Recognition of an F5/8 type C domain-containing protein by a helical minibinder

The target was an F5/8 type C domain-containing protein from Bacteroidota, and the sequence used may represent only one of its domains. Its site was a face of strands bordered by loops, with a mixture of aromatic, aliphatic and charged side chains. Structures and outcomes alike were computed rather than measured, with each mutation judged by how a structure prediction rated the interface.

Target sequence: MVVSNYGTEEKIVSDSTSIIQIKETMNGINWNEFHQVILSTDDHNWIEVGGSLIEDGLSSVYEENGQSFIINKPPSSIDHMTGILISYFNGDGKFKQENKYK

Starting binder sequence: SPARRAFEEAADELERRIEEKKAGIPVDREEVRRLVRQALANASDEDLPRLKRILMRLLIVGGDSEEDQDFYHELYLRTRREIKEIVRRRR

The two are predicted to dock like this:
Amino acid sequence: MVVSNYGTEEKIVSDSTSIIQIKETMNGINWNEFHQVILSTDDHNWIEVGGSLIEDGLSSVYEENGQSFIINKPPSSIDHMTGILISYFNGDGKFKQENKYK
Amino acid sequence: SPARRAFEEAADELERRIEEKKAGIPVDREEVRRLVRQALANASDEDLPRLKRILMRLLIVGGDSEEDQDFYHELYLRTRREIKEIVRRRR
């Protein structure tokens, strides 16, 4: 799991991720600044959420087997983005069902 | 250095274009593509976080029409992939 912070260039790389770790990471970020959180299975399979609550808004991108897709409507909240990450982690496909990606 | 100056000029210009877009001022999409390529060509490892932020800001702000949305979506995805390749090669 990778986190970028454009004020302090913090990167957190984890070989093991859990739902608790996802929630703690998302809740511990100051989303008034620009950040991105990425979950990666491999170079061709990953999901990203990010942006800023204050600056320009939020977004999400995922790549599946080398094809990349961008969320059609911005995520509405940090909790929304957290739910996207948890769905990806669980592999249940709900994030694709509940959100339109293009 | 000339590369650092070229990156900073492109990044500053891109940030101005983002603010113009937010204000409803028309922005030339091909100029944005040129500036992104200039920034990418001149970015050091320390510059990449700023460039990634600019790309996502363009993605979020850039979509007044479906045509604009498609352009900024393609720009984001293509450039993100190129940054990943550059980082891989510098290791």

The 91-residue binder met this face mainly through helices 3 and 4, with a contribution from helix 1. It served as the first baseline, the best design so far, on which mutations were made and against which they were compared.

Round 1 introduced Lys52Asp in helix 3, which was predicted to be harmful. The lysine had only grazed the target's Phe34 and Gln36, and the aspartate grazed Gln36 alone. Elsewhere, binder Lys22 and Arg80 lost packing contacts. A carboxylate may have been a poor neighbour for an aromatic patch on a largely acidic face.

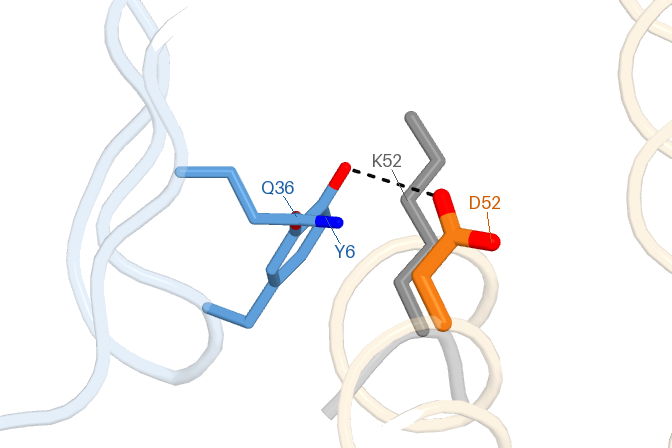
Lys52Asp is shown with the target's Tyr6 and Gln36, with the old side chain gray, the new one orange and target residues blue. These views use one predicted model apiece and draw its polar contacts as dashes; only those that persist from model to model count as bonds in the text.

In round 2, Glu46Lys in helix 3 was predicted to be harmless, leaving the design about level with the baseline. Neither side chain held a steady contact with the target, which probably explains why the charge reversal was tolerated. It was not kept.

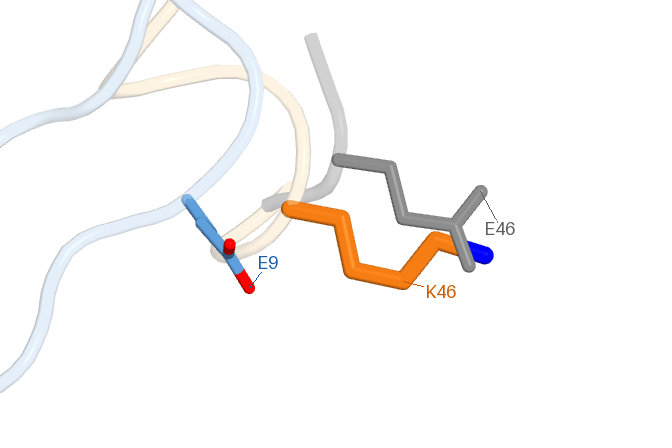
Glu46Lys is shown with the target's Glu9.

Round 3 combined Arg53Met, Arg57Asn and Ile60Val in helix 3, and the prediction was of severe harm. The arginines had formed salt bridges with the target's Glu55 and Asp56, respectively, while Ile60 had lain along target residues Asp56 to Ser59. The variant could not be placed reliably on the target. Removing positive charge and bulk together plausibly loosened its hold on this acidic loop, although the individual effects could not be separated.

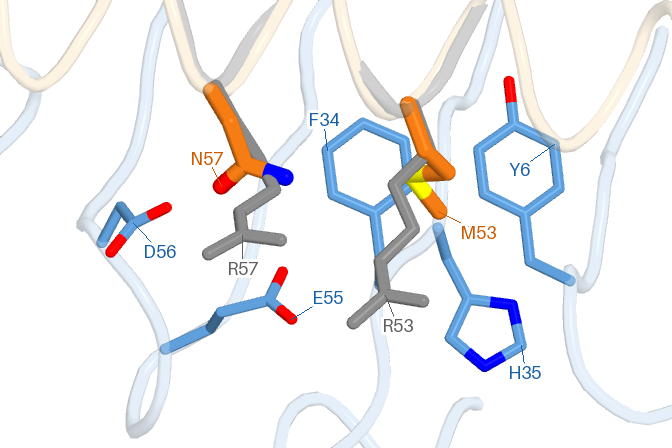
Arg53Met and Arg57Asn, laid onto the earlier design's pose, are shown with the target's Tyr6, Phe34, His35, Glu55 and Asp56.

Arg53Phe, made alone in round 4, was predicted to be harmful. The ring kept the arginine's contacts with the target's Tyr6 and Phe34 and reached Gly7, but could not bridge to Glu55. Binder Lys22 and Arg57 also stopped packing against the target's Asp56. The added nonpolar contact apparently did not make up for weaker engagement of the acidic loop.

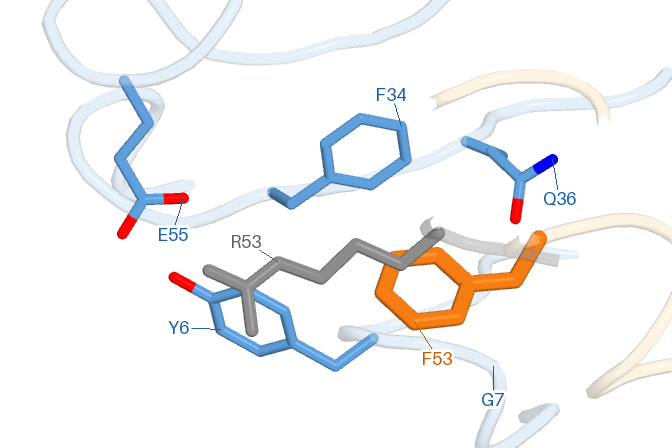
Arg53Phe is shown with the target's Tyr6, Gly7, Phe34, Gln36 and Glu55.

Round 5 brought together Glu46Asp, Arg57Asn and Tyr76Phe, a set predicted to be very harmful. No dependable binding pose emerged. Glu46 had made no steady contact, so suspicion fell on the other changes. Asparagine lacked the charge to pair with the target's Asp56, and phenylalanine lacked the hydroxyl through which Tyr76, in helix 4, had hydrogen-bonded to the target's Glu48.

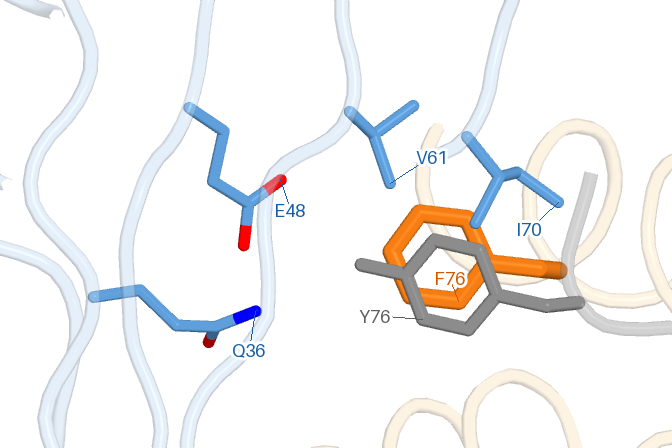
Tyr76Phe is shown with the target's Gln36, Glu48, Val61 and Ile70.

Round 6 combined Lys52Ala, Arg53His and Ile83Leu, which together were predicted to be helpful. Alanine settled against the target's Tyr6 and Phe34, where lysine had made only glancing contact. Histidine gave up the salt bridge and the contact with Tyr6, but packed against the target's Phe34 and Glu55. Leu83, in helix 4, reached the target's Tyr6 where isoleucine had made no steady contact. Binder Leu48 also met that ring, and binder Tyr76 gained a hydrogen bond to the target's Gln36. A nonpolar cradle seemed to have formed around the target's tyrosine, though no single mutation could claim the credit. All three entered the baseline.

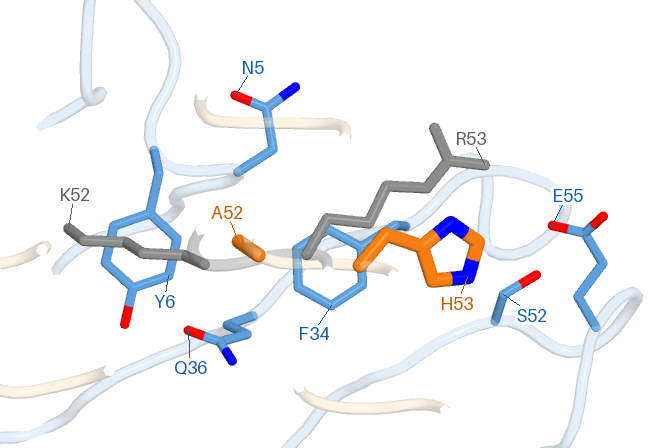
Arg53His and Lys52Ala are shown with the target's Asn5, Tyr6, Phe34, Gln36, Ser52 and Glu55.

In round 7, Ile18Leu, Leu48Lys and Arg57Glu were predicted to do great harm. The model found no convincing placement for the binder. Ile18, in helix 1, had merely brushed the target's Asp56, so the other mutations were likelier causes. One put a charge where leucine had covered the target's Tyr6, and the other replaced the salt bridge to Asp56 with potential repulsion.

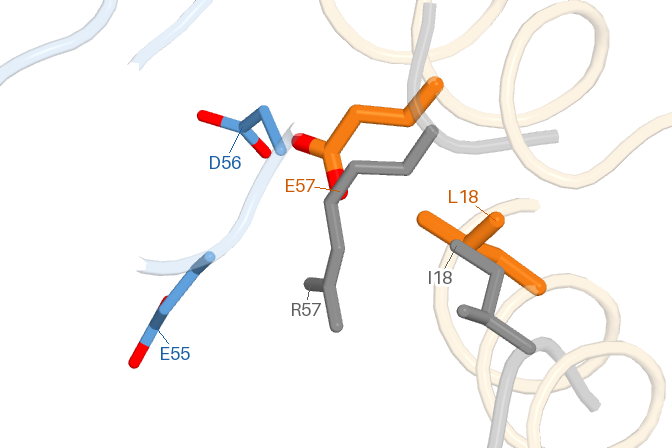
Arg57Glu and Ile18Leu are shown with the target's Glu55 and Asp56.

Round 8 tested Lys22Arg in helix 1, and it was predicted to be strongly harmful. Arginine retained the salt bridge to the target's Asp56 but lost the lysine's packing against it, while binder Leu77 slipped off the target's Ile70. The broader guanidinium group may have fitted less well, but these modest changes did not fully explain so large a decline.

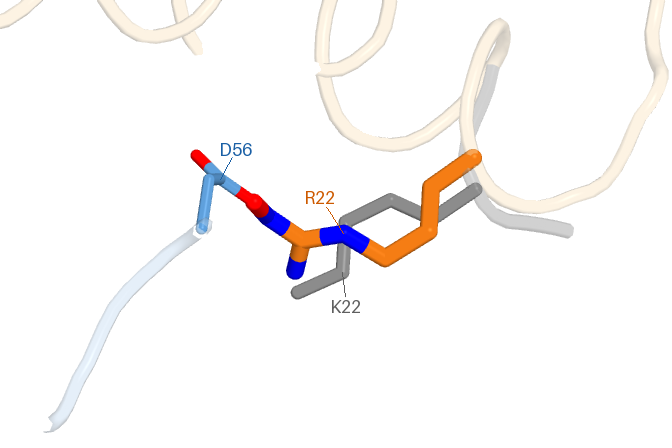
Lys22Arg is shown with the target's Asp56.

Lys84Arg in helix 4, the mutation of round 9, was predicted to be helpful. Lysine had rested against the target's Tyr6. Arginine kept that contact and added a hydrogen bond to the target's Ser4 and a salt bridge to its Glu10, while binder Arg90 gained a hydrogen bond to the Tyr6 backbone. The planar guanidinium group, which donates hydrogen bonds in several directions, probably suited this cluster of partners. Arg84 joined the baseline.

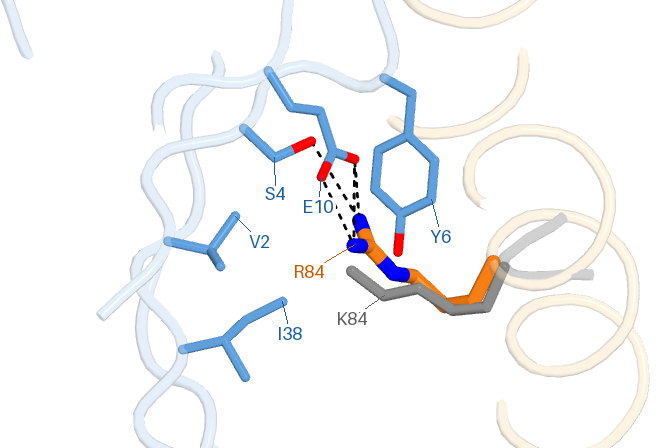
Lys84Arg is shown with the target's Val2, Ser4, Tyr6, Glu10 and Ile38.

For round 10, which combined Lys22Arg, Met56Phe and His73Gln, the prediction was very harmful. Arg22 only skimmed the target's Asp56, without the lysine's salt bridge. Phe56, in helix 3, exchanged contact with the target's Gln36 for its Gly51 and Asp56. Gln73, in helix 4, stayed on the target's Ile70 but lost its Lys102. Binder Leu48 and Pro49 also left the target's Tyr6. Given round 8, Lys22Arg probably bore some of the blame.

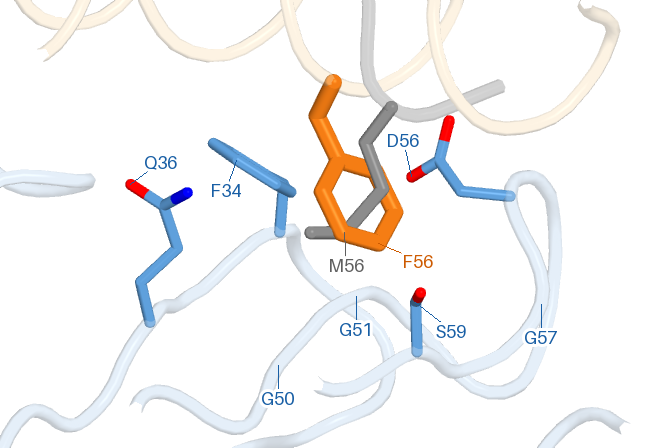
Met56Phe is shown with the target's Phe34, Gln36, Gly50, Gly51, Asp56, Gly57 and Ser59.

Round 11 isolated Met56Phe, which was predicted to be harmful, though less so than the combination. Like methionine, the ring touched the target's Phe34, Gly50 and Ser59, but it traded Gln36 for Gly51. Binder Ile60 lost contact with the target's Ser59. Flexible methionine may have followed this surface more closely than a rigid ring could.

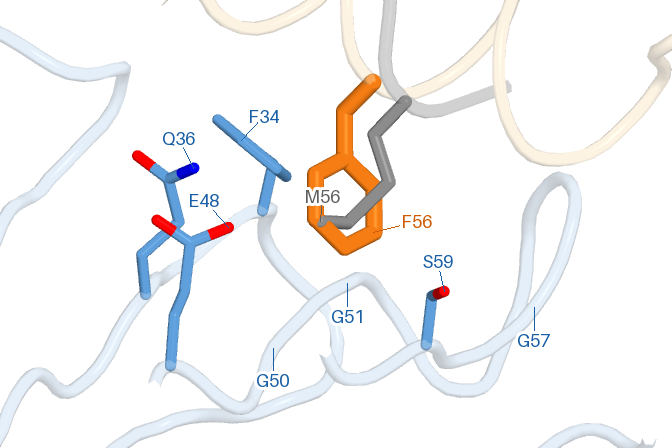
Met56Phe is shown with the target's Phe34, Gln36, Glu48, Gly50, Gly51, Gly57 and Ser59.

Severe harm was predicted for Pro49Ala, Arg80Tyr and Arg84Gln in round 12. The position of the binder became uncertain. Pro49, in helix 3, had packed against the target's Tyr6 and Gly7. Arg80, in helix 4, had lain on the target's Trp46 and paired with its Glu48. Neutral replacements could sustain neither that salt bridge nor the one from Arg84 to the target's Glu10, a likely but unisolated cause.

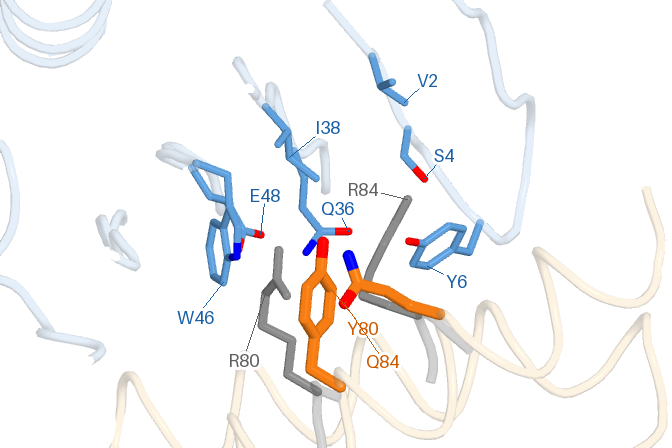
Arg80Tyr and Arg84Gln are shown with the target's Val2, Ser4, Tyr6, Gln36, Ile38, Trp46 and Glu48.

Round 13 made Leu77Asp in helix 4, a mutation predicted to be very harmful. Leucine had covered the target's Ser68 and Ile70. Aspartate kept Ser68, lost Ile70 and lay near the like charge of the target's Glu63. Distant contacts from binder Leu48 and Ala52 to the target's Tyr6 also vanished, suggesting that repulsion and lost hydrophobic packing had shifted the whole binder.

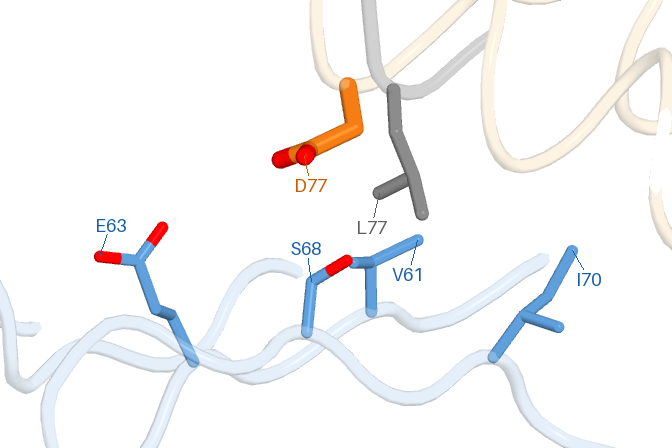
Leu77Asp is shown with the target's Val61, Glu63, Ser68 and Ile70.

In round 14, Leu48Val in helix 3 was predicted to be highly harmful. The shorter valine no longer reached the target's Tyr6, and binder Ala52 lost both that ring and the target's Phe34. Hydrophobicity alone seemed insufficient here without the reach of leucine.

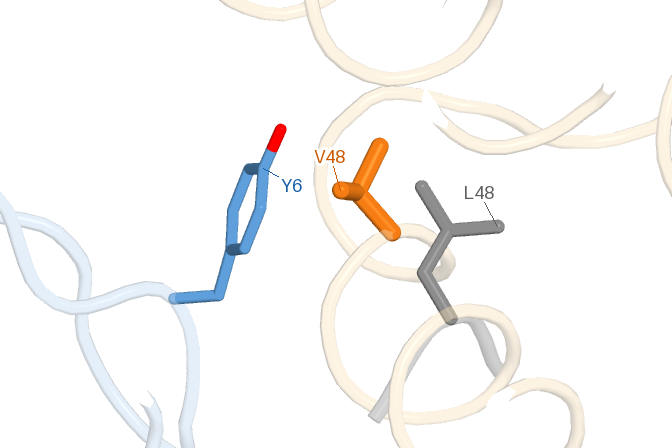
Leu48Val is shown with the target's Tyr6.

Asp45Tyr, Glu66Asp and Arg81Lys made up round 15 and were predicted to do substantial harm. Position 45, in helix 3, only skimmed the loop around the target's Thr8 with either side chain. In helix 4, Asp66 gained a salt bridge to the target's Lys102, while Lys81 lost the arginine's bridge to the target's Glu63. Binder Arg90 also lost its hydrogen bond to the target's Tyr6 backbone. This mixed exchange did not clearly account for the size of the decline.

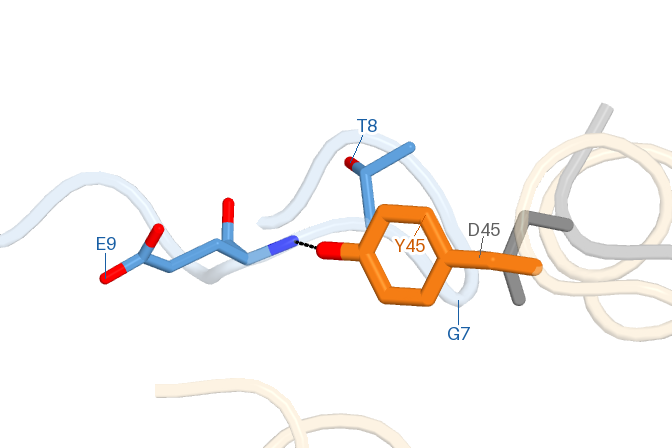
Asp45Tyr is shown with the target's Gly7, Thr8 and Glu9.

Round 16 joined Ala52Leu, Arg81Lys and Arg84His, and the set was predicted to be very harmful. Leu52 touched the target's Gln36 instead of its Tyr6 and Phe34. Neither Lys81 nor His84 held a steady contact, so the salt bridges to the target's Glu63 and Glu10 were gone. Crowding at position 52 and shorter reach along helix 4 could both have contributed.

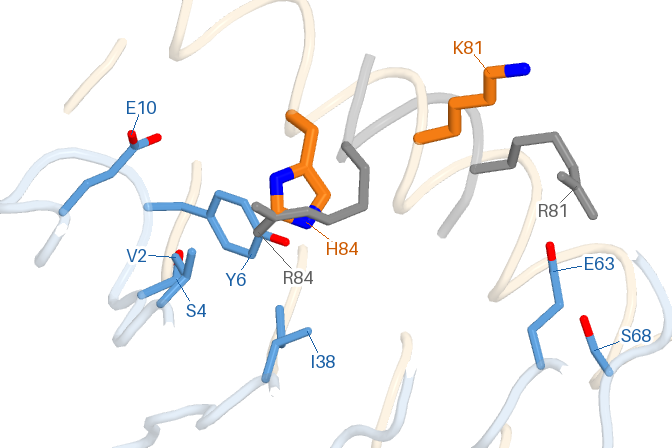
Arg84His and Arg81Lys are shown with the target's Val2, Ser4, Tyr6, Glu10, Ile38, Glu63 and Ser68.

In round 17, Leu83Phe was predicted to be severely harmful. Phenylalanine made no steady contact where leucine had met the target's Tyr6, and binder Leu48 also came away from that ring. New polar contacts from binder His53 and Arg57 to the target's Glu55 did not compensate. The larger side chain probably did not fit the cradle around the tyrosine.

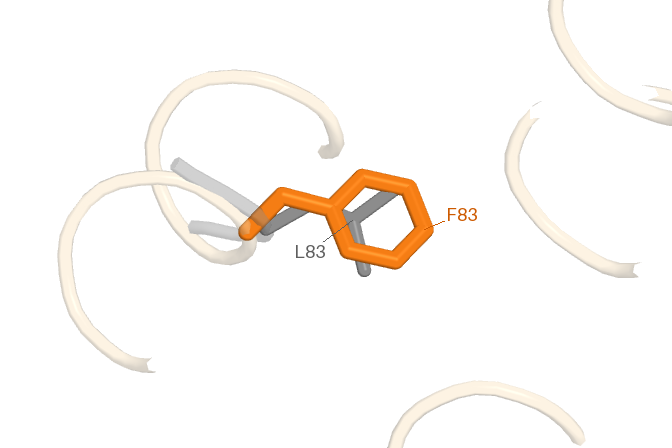
Leu83Phe is shown with the old binder laid onto the new pose, with no target residue near enough to be drawn.

The best design overall was the baseline from round 9, carrying Lys52Ala, Arg53His, Ile83Leu and Lys84Arg. It was predicted to be far better than the starting binder, and its interface was modelled with confidence.

Final binder sequence: SPARRAFEEAADELERRIEEKKAGIPVDREEVRRLVRQALANASDEDLPRLAHILMRLLIVGGDSEEDQDFYHELYLRTRRELREIVRRRR

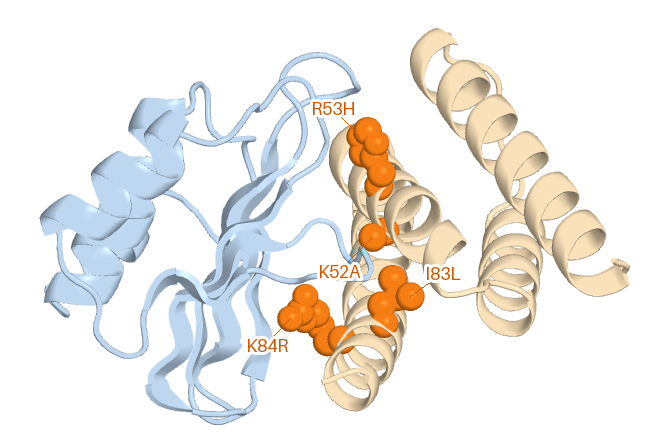
The final complex is shown with the target pale blue, the binder pale orange and the side chains that differ from the start as orange spheres.

The predictions favored a binder that enclosed the target's Tyr6 and Phe34 with closely fitted side chains: Leu48, Pro49, Ala52, His53 and Leu83. Leucine was preferred to valine at position 48 and to phenylalanine at 83, while support for the other residues came from combined mutations. Across the strands, the models favored flexible Met56 and hydrophobic Leu77. They also placed Ile60 along the target's Asp56 to Ser59, and the Tyr76 hydroxyl against its Gln36 and Glu48.

Around this packing, the predictions favored positive charges matched to the target's acids: Lys22 and Arg57 for Asp56, Arg80 for Glu48, Arg81 for Glu63 and Arg84 for Glu10. Shape mattered as well as charge, since lysine was preferred at position 22 and arginine at 84. They disfavored carboxylates at binder positions 52 and 77, phenylalanine at 53, 56 and 83, and combinations that stripped away the arginine salt bridges.